The target was a helix-turn-helix domain-containing protein from Nocardia.

Target sequence: MAEKIFDIVWDAIDDIRGDVENMRLRSQLMFELTDRIAAEGWSPDAAAEHLDVTAARISDLLGGRTQLFSLDALVNMIAAAGLRVQVLIT

Starting minibinder: SVEEILEAYAEIMRRVRQRPPPRRLTREEAQEAYSLITQIYMKGGPEGRKLADKLFDDLEEYEAQN

Folding the sequences together gives this model.
């Protein structure tokens, strides 16, 4: 029922504090989404509908605004695009 | 263009390195740096992806030292 503001603030702070591997993974997922959009030939509005986000969100994605996307959001968009994530740790 | 994006990233890193001793990136600088590297990854093709990976490695090393 009640959402804890403290938890929300912690999530935002963690996203910004320079976990380079986190940011590298976000970049990879954002690339895969933009590659899928290009491969399908979706307009921004069509991409928004298919990925279940707003057109403004698609603009942020295509602009590479990494700070605006959590890994949770990107994974959900990947799934909406009909793609699957496989993890390789080296 | 990818060249312009790379120049913007390079300017951030020159700025943080020029002040002896070197300093940490601010929150805003880190956000911008990550976005610029991401744009290189997204727009630069296979060579851009290789470059972006190197830039992430370099940035990680810089932050580990400062």
């Amino acid at each position: 029922m009640a959402e804890k503001i403290f938890d929300i603030v912690w999530d935002a702070i963690d996203d910004i504090r320079g976990d380079v591997e986190n940011m590298r993974l976000r970049s990879q997922l954002m690339f895969e989404l933009t590659d899928r959009i290009a491969a399908e030939g979706w307009s921004p509005d069509a991409a928004a509908e298919h990925l279940d986000v707003t057109a403004a969100r698609i603009s942020d994605l295509l602009g590479g605004r990494t700070q605006l996307f959590s890994l949770d959001a990107l994974v959900n968009m990947i799934a909406a695009a009909g793609l699957r994530v496989q993890v390789l740790i080296t | 263009s990818v060249e312009e994006i790379l120049e913007a990233y390079a300017e951030i890193m020159r700025r943080v390195r020029q002040r002896p001793p070197p300093r940490r990136l601010t929150r805003e600088e880190a956000q911008e740096a990550y976005s610029l590297i991401t744009q290189i990854y997204m727009k630069g093709g296979p060579e851009g992806r290789k470059l972006a990976d190197k830039l992430f490695d370099d940035l990680e090393e810089y932050e580990a030292q400062n």

Every structure and binding outcome described here was computed, not measured.

The first trial made F56->Y in the binder's third helix, where the phenylalanine lay against target residues V20, M23, R24 and S27. Predicted binding went down. Tyrosine kept the same neighbours and formed a hydrogen bond to target S27, but that bond probably did not repay the cost of taking its hydroxyl out of water. The starting design remained the parent sequence, the one on which further mutations were made.

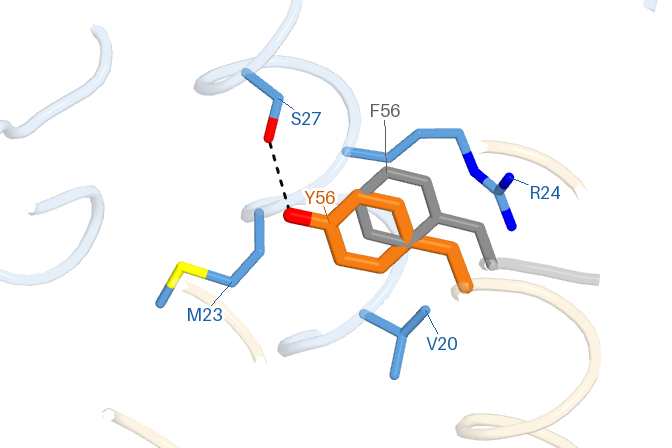
F56->Y beside target V20, M23, R24 and S27, with the old side chain gray, the new one orange and target residues blue. Here and below, any dashes link polar atoms that lie close in one sampled model; the text goes by what most predictions agree on, which may be fewer bonds.

Trial 2 replaced the same ring with an acid, F56->E. The calculation placed it far below the parent sequence. No reliable bound structure emerged, plausibly because a charged glutamate could not cover the nonpolar surface of target V20 and M23.

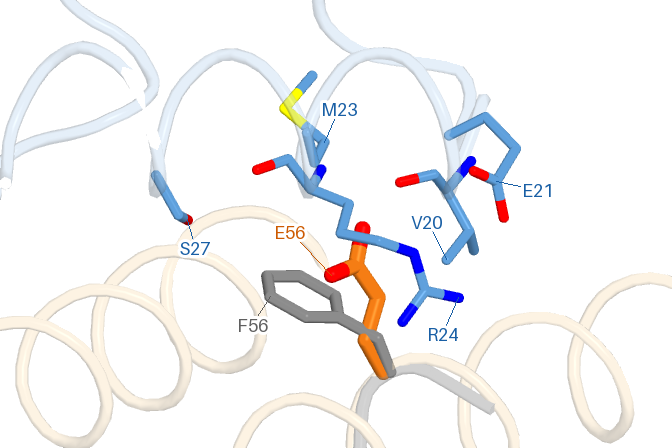
F56->E with target V20, E21, M23, R24 and S27.

Trial 3 combined Q31->E + F56->Y + Y62->W. Besides revisiting F56, it changed binder Q31, which rested on target Q67 from the second helix, and Y62, which had no lasting target contact. Relative to the parent sequence, this made a poorer predicted binder. Positions 31 and 62 behaved as before, and Y56 again bonded to target S27. The tyrosine, already unfavourable alone, may have explained the loss.

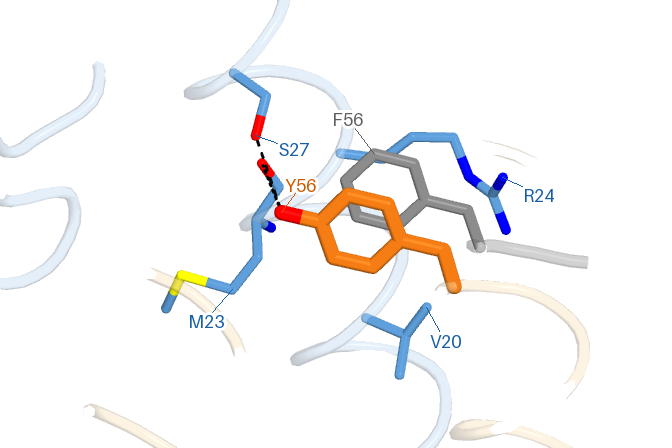
F56->Y among target V20, M23, R24 and S27.

Trial 4 made T38->L + D53->Q. Binder T38, in the second helix, hydrogen-bonded to target S27 and T66 and touched M30 and G64, while binder D53, in the third, formed a salt bridge with target R24. With both changed, modelled binding fell sharply. The binder could not be placed with confidence. Crowding by leucine or loss of the charge pair could have been responsible.

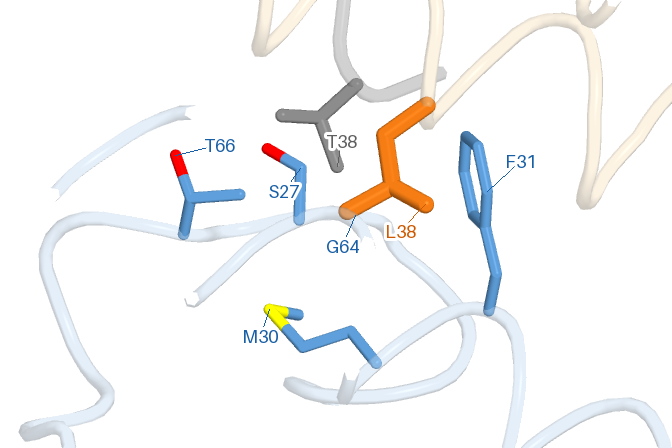
T38->L with target S27, M30, F31, G64 and T66.

Trial 5 made Y41->R + E60->I. Binder Y41 lay across target S27, Q28 and F31, and binder E60 touched target V20 near the like-charged E21. Predicted binding dropped steeply, leaving no dependable complex. Swapping an aromatic ring for a charge beside target F31 was a plausible cause, although the two mutations were not separated.

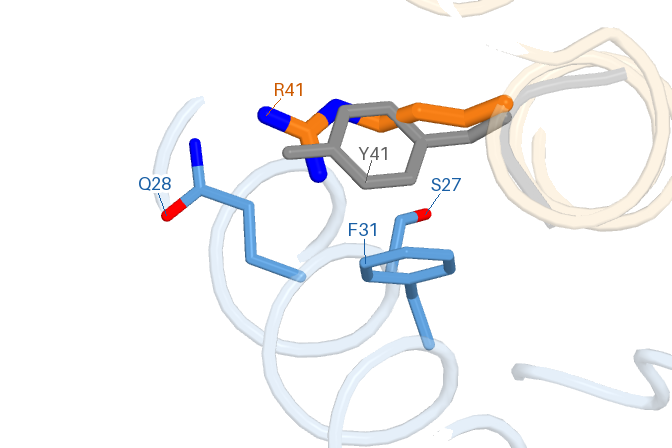
Y41->R with target S27, Q28 and F31.

Trial 6 made Q39->L + E60->W, changing a second-helix glutamine that touched target G63 along with that same glutamate. The prediction put this pair above the parent sequence, and both mutations were carried forward. L39 covered target G63 and G64, though binder M42 lost its contact with the latter, and W60 stayed on target V20. Leucine may have suited the backbone that glycines leave exposed, and removing the acid may have eased repulsion from target E21.

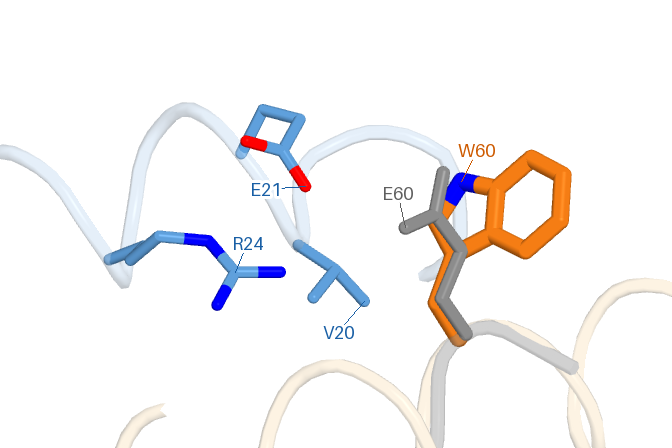
E60->W with target V20, E21 and R24.

Trial 7, Y34->R + F56->D, changed two binder rings that both leaned on target V20 and M23. The variant was predicted to be a far poorer binder than the parent sequence. It had no trustworthy bound arrangement, suggesting again that this hydrophobic patch tolerated charged partners badly.

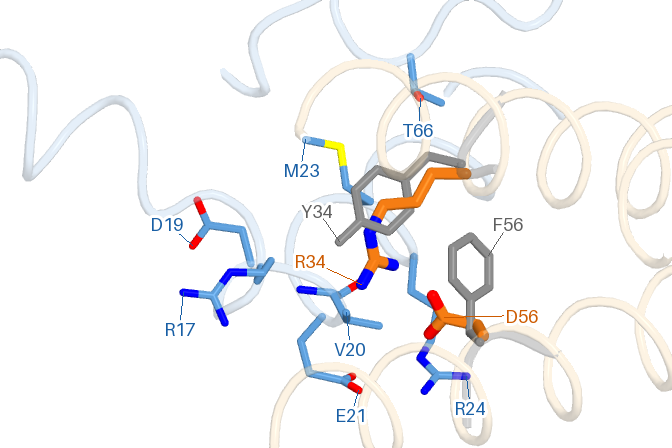
Y34->R + F56->D with target R17, D19, V20, E21, M23, R24 and T66.

Trial 8 made D57->E, lengthening a third-helix acid that paired with target R24. With the longer side chain, computed binding went down. The salt bridge survived, so the contacts did not explain the loss.

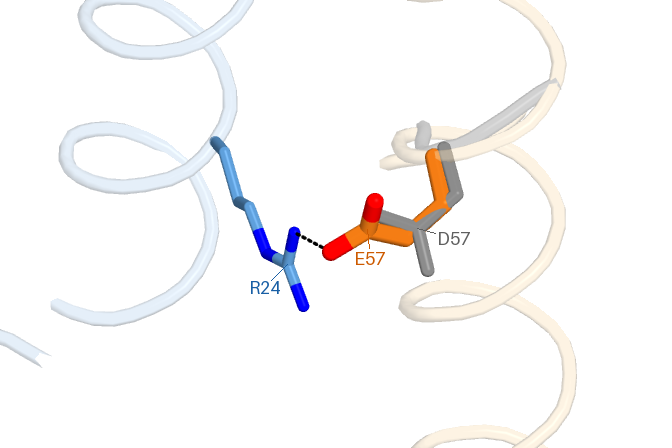
D57->E with target R24.

Trial 9 made M42->Y in the second helix, where methionine nestled among target F31, T34 and L62. Predicted binding weakened. Tyrosine added contacts with target M30 and G64 and a hydrogen bond to the backbone of target L61. However, binder T38, L39 and F56 lost touch with target M30, G64 and V20, respectively. The rigid ring probably made room for itself at its neighbours' expense.

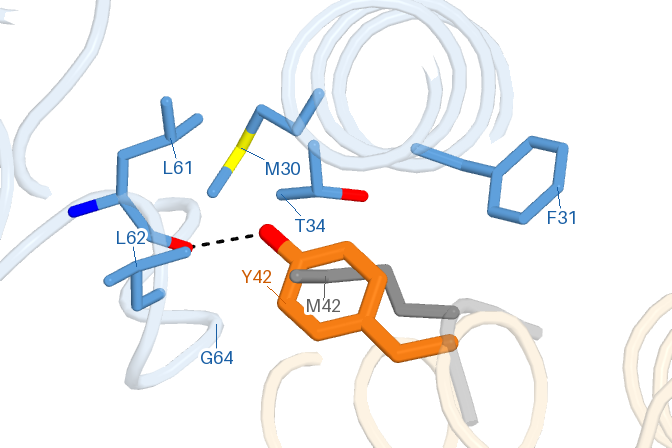
M42->Y with target M30, F31, T34, L61, L62 and G64.

Trial 10 made W60->I + E63->W + A64->E near the end of the third helix. Binder W60 touched target V20, binder E63 touched target R17, and binder A64 had no consistent partner. The calculation ranked the variant above the parent sequence, which it replaced. I60 met target R17 and V20, W63 lay on target I16, and E64 formed a salt bridge with target R17. Binder Y34 also gained a hydrogen bond to target D19. Both nonpolar packing and charge pairing could have helped, but no single mutation could be credited.

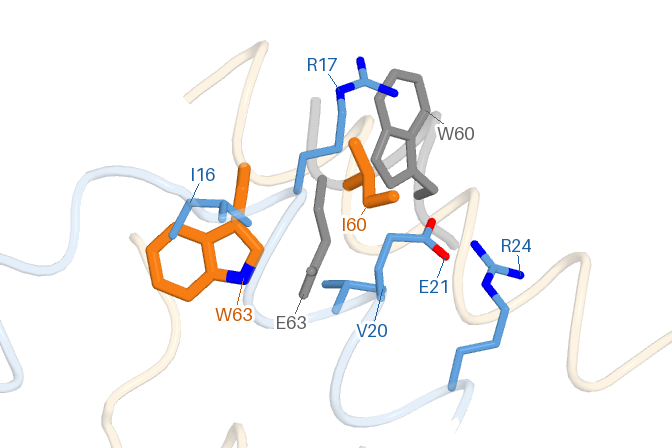
W60->I + E63->W with target I16, R17, V20, E21 and R24.

Trial 11 made M42->H at the methionine lying against target F31, T34 and L62. This gave a much poorer predicted binder than the parent sequence, with no convincing bound structure. Together with the tyrosine result, it suggested that the site preferred a flexible, nonpolar chain to a ring bearing polar atoms.

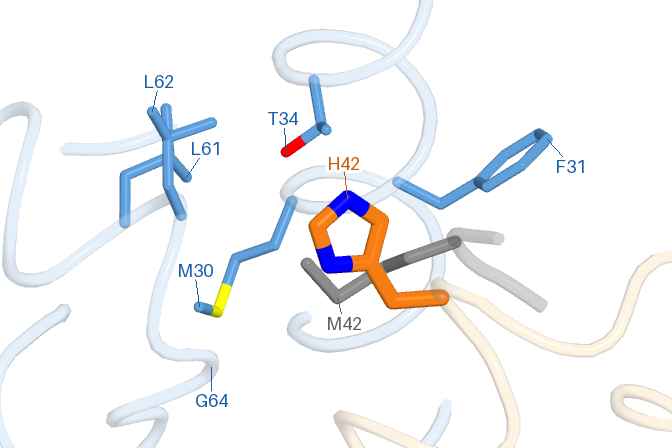
M42->H with target M30, F31, T34, L61, L62 and G64.

Trial 12 made I60->K, where isoleucine contacted target R17 and V20. With lysine in place, modelled binding went up, and K60 joined the parent sequence. It still touched target V20 and now formed a salt bridge with target E21, as befitted a hydrocarbon stem with a positive tip. That apparently outweighed the loss of hydrogen bonds from binder Y34 and S35 to target D19 and Q67, and of binder W63's contact with target I16.

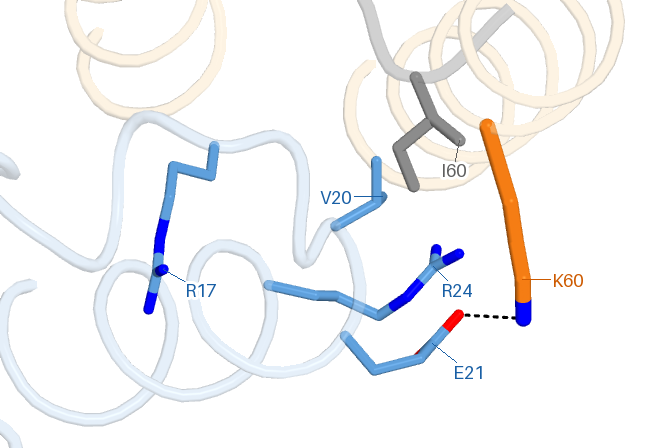
I60->K with target R17, V20, E21 and R24.

Trial 13 made L39->Q + D53->N. The leucine covered target G63 and G64, and the aspartate paired with target R24. Predicted binding declined. Q39 reached only target G63, while N53 hydrogen-bonded to target R24 without a salt bridge. Either loss could have mattered.

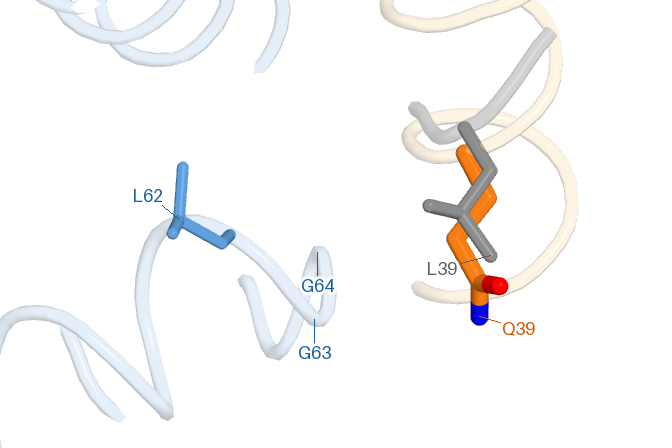
L39->Q with target L62, G63 and G64.

Trial 14 made Y41->Q + R49->V. Both binder residues pressed against target F31, and the tyrosine also touched target Q28. The prediction placed the pair below the parent sequence. Q41 stayed on target F31 and hydrogen-bonded to target S27, but V49 only grazed the ring. The smaller side chains probably left it less well covered.

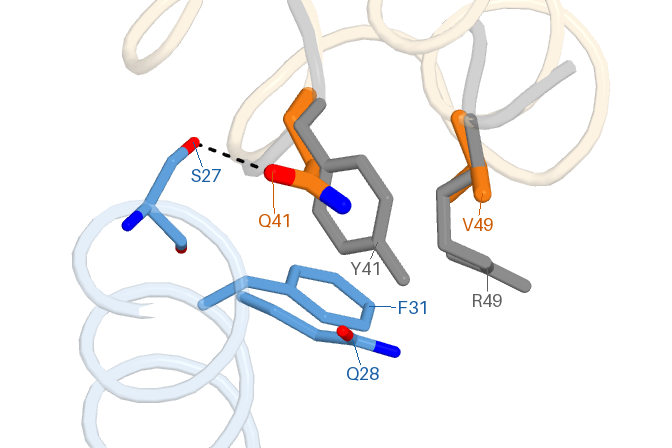
Y41->Q + R49->V with target S27, Q28 and F31.

Trial 15 made A30->R at a second-helix position with no persistent target contact. Relative to the parent sequence, this was a weaker predicted binder. The arginine merely brushed target W10, D14 and I16. Binder Y34 regained its bond to target D19, but binder D57 came near the like-charged target E21, a repulsion that may have outweighed the gains.

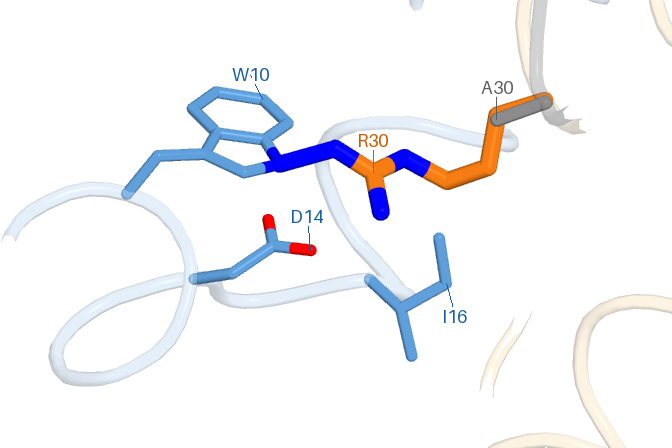
A30->R with target W10, D14 and I16.

Trial 16, Y41->I + R49->E, returned to the two binder residues flanking target F31. With these mutations, computed binding fell. I41 contacted target S27 and F31, while E49 scarcely reached target Q28 and F31. Binder S35 recovered its bond to target Q67, but binder M42 slipped off target L62. Poorer enclosure of the target's ring was again a likely reason.

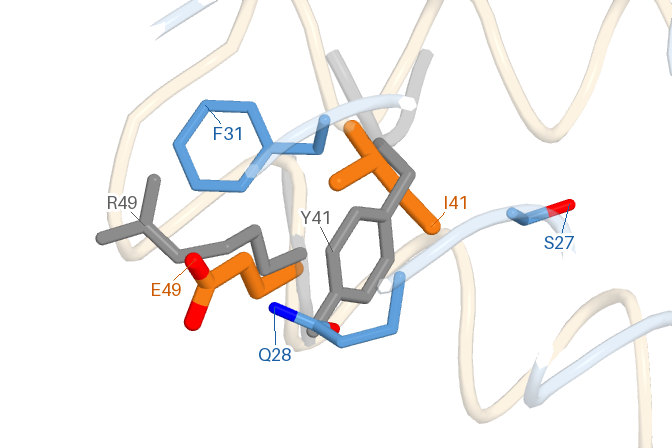
Y41->I + R49->E with target S27, Q28 and F31.

Trial 17 made Q31->E + K60->I + Y62->W. The glutamine touched target I16 and Q67, the lysine engaged target V20 and E21, and the tyrosine had no regular partner. Predicted binding went down. E31 kept only target Q67, W62 remained unengaged, and I60 lay against target I16, R17 and V20. Binder Y34 and W63 picked up target D19 and I13, respectively. Losing the salt bridge to target E21 probably contributed, since lysine had already outperformed isoleucine there.

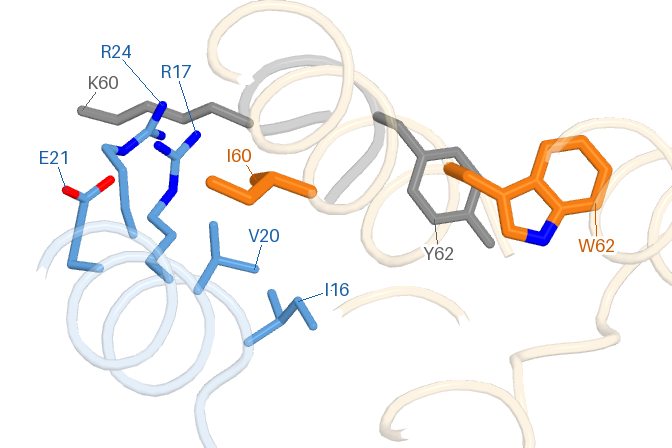
K60->I + Y62->W with target I16, R17, V20, E21 and R24.

Trial 18 made L39->Q alone, at the leucine spanning target G63 and G64. The calculation put it below the parent sequence. Glutamine again lost target G64, suggesting that leucine's nonpolar coverage of this loop mattered by itself.

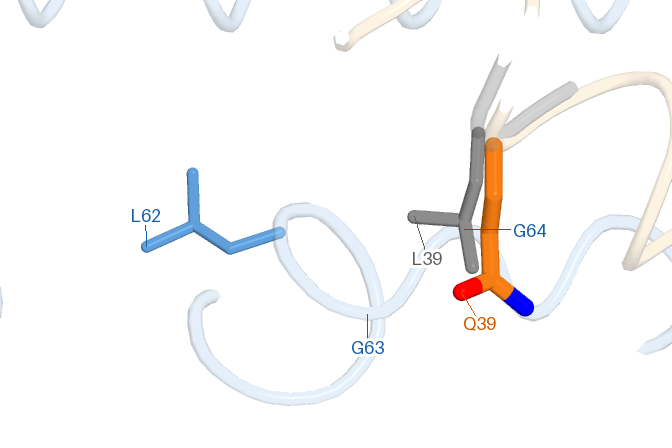
L39->Q beside target L62, G63 and G64.

The best design overall came from trial 12. It carried Q39->L + E60->K + E63->W + A64->E and was predicted to bind far better than the starting design, with a confidently modelled interface.

Final sequence: SVEEILEAYAEIMRRVRQRPPPRRLTREEAQEAYSLITLIYMKGGPEGRKLADKLFDDLKEYWEQN

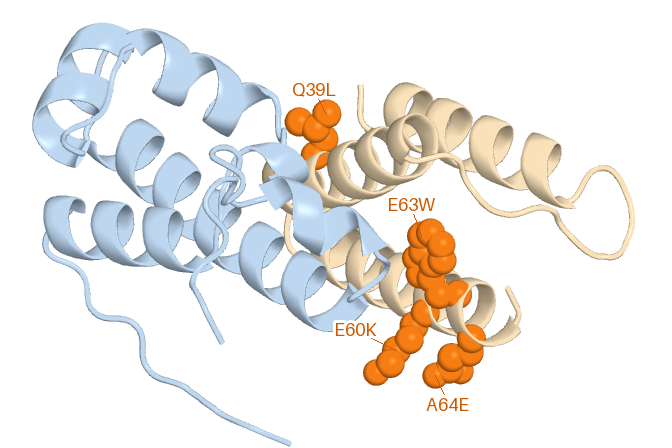
The final complex, with the target pale blue, the binder pale orange and the side chains changed from the start as orange spheres.

The predictions favoured nonpolar coverage along the target's helical surface. That meant binder F56 and Y34 over target V20 and M23, and binder Y41, the flexible M42 and the long R49 around target F31. At the target's G63 and G64 loop, they favoured leucine at binder position 39, with the small S35 and T38 retained alongside. They also favoured complementary charges: aspartates at binder 53 and 57 facing target R24, and lysine at 60 reaching over target V20 to E21. Single mutations supported the choices at binder 39, 42, 56, 57 and 60, whereas W63 and E64 were tested only in combination.

The predictions disfavoured polar or charged replacements for binder F56, polar rings at 42, smaller side chains at 41 and 49 together, a longer acid at 57 and arginine at 30. An added hydrogen bond did not by itself mean better predicted binding, particularly where it came with a change to snug nonpolar packing.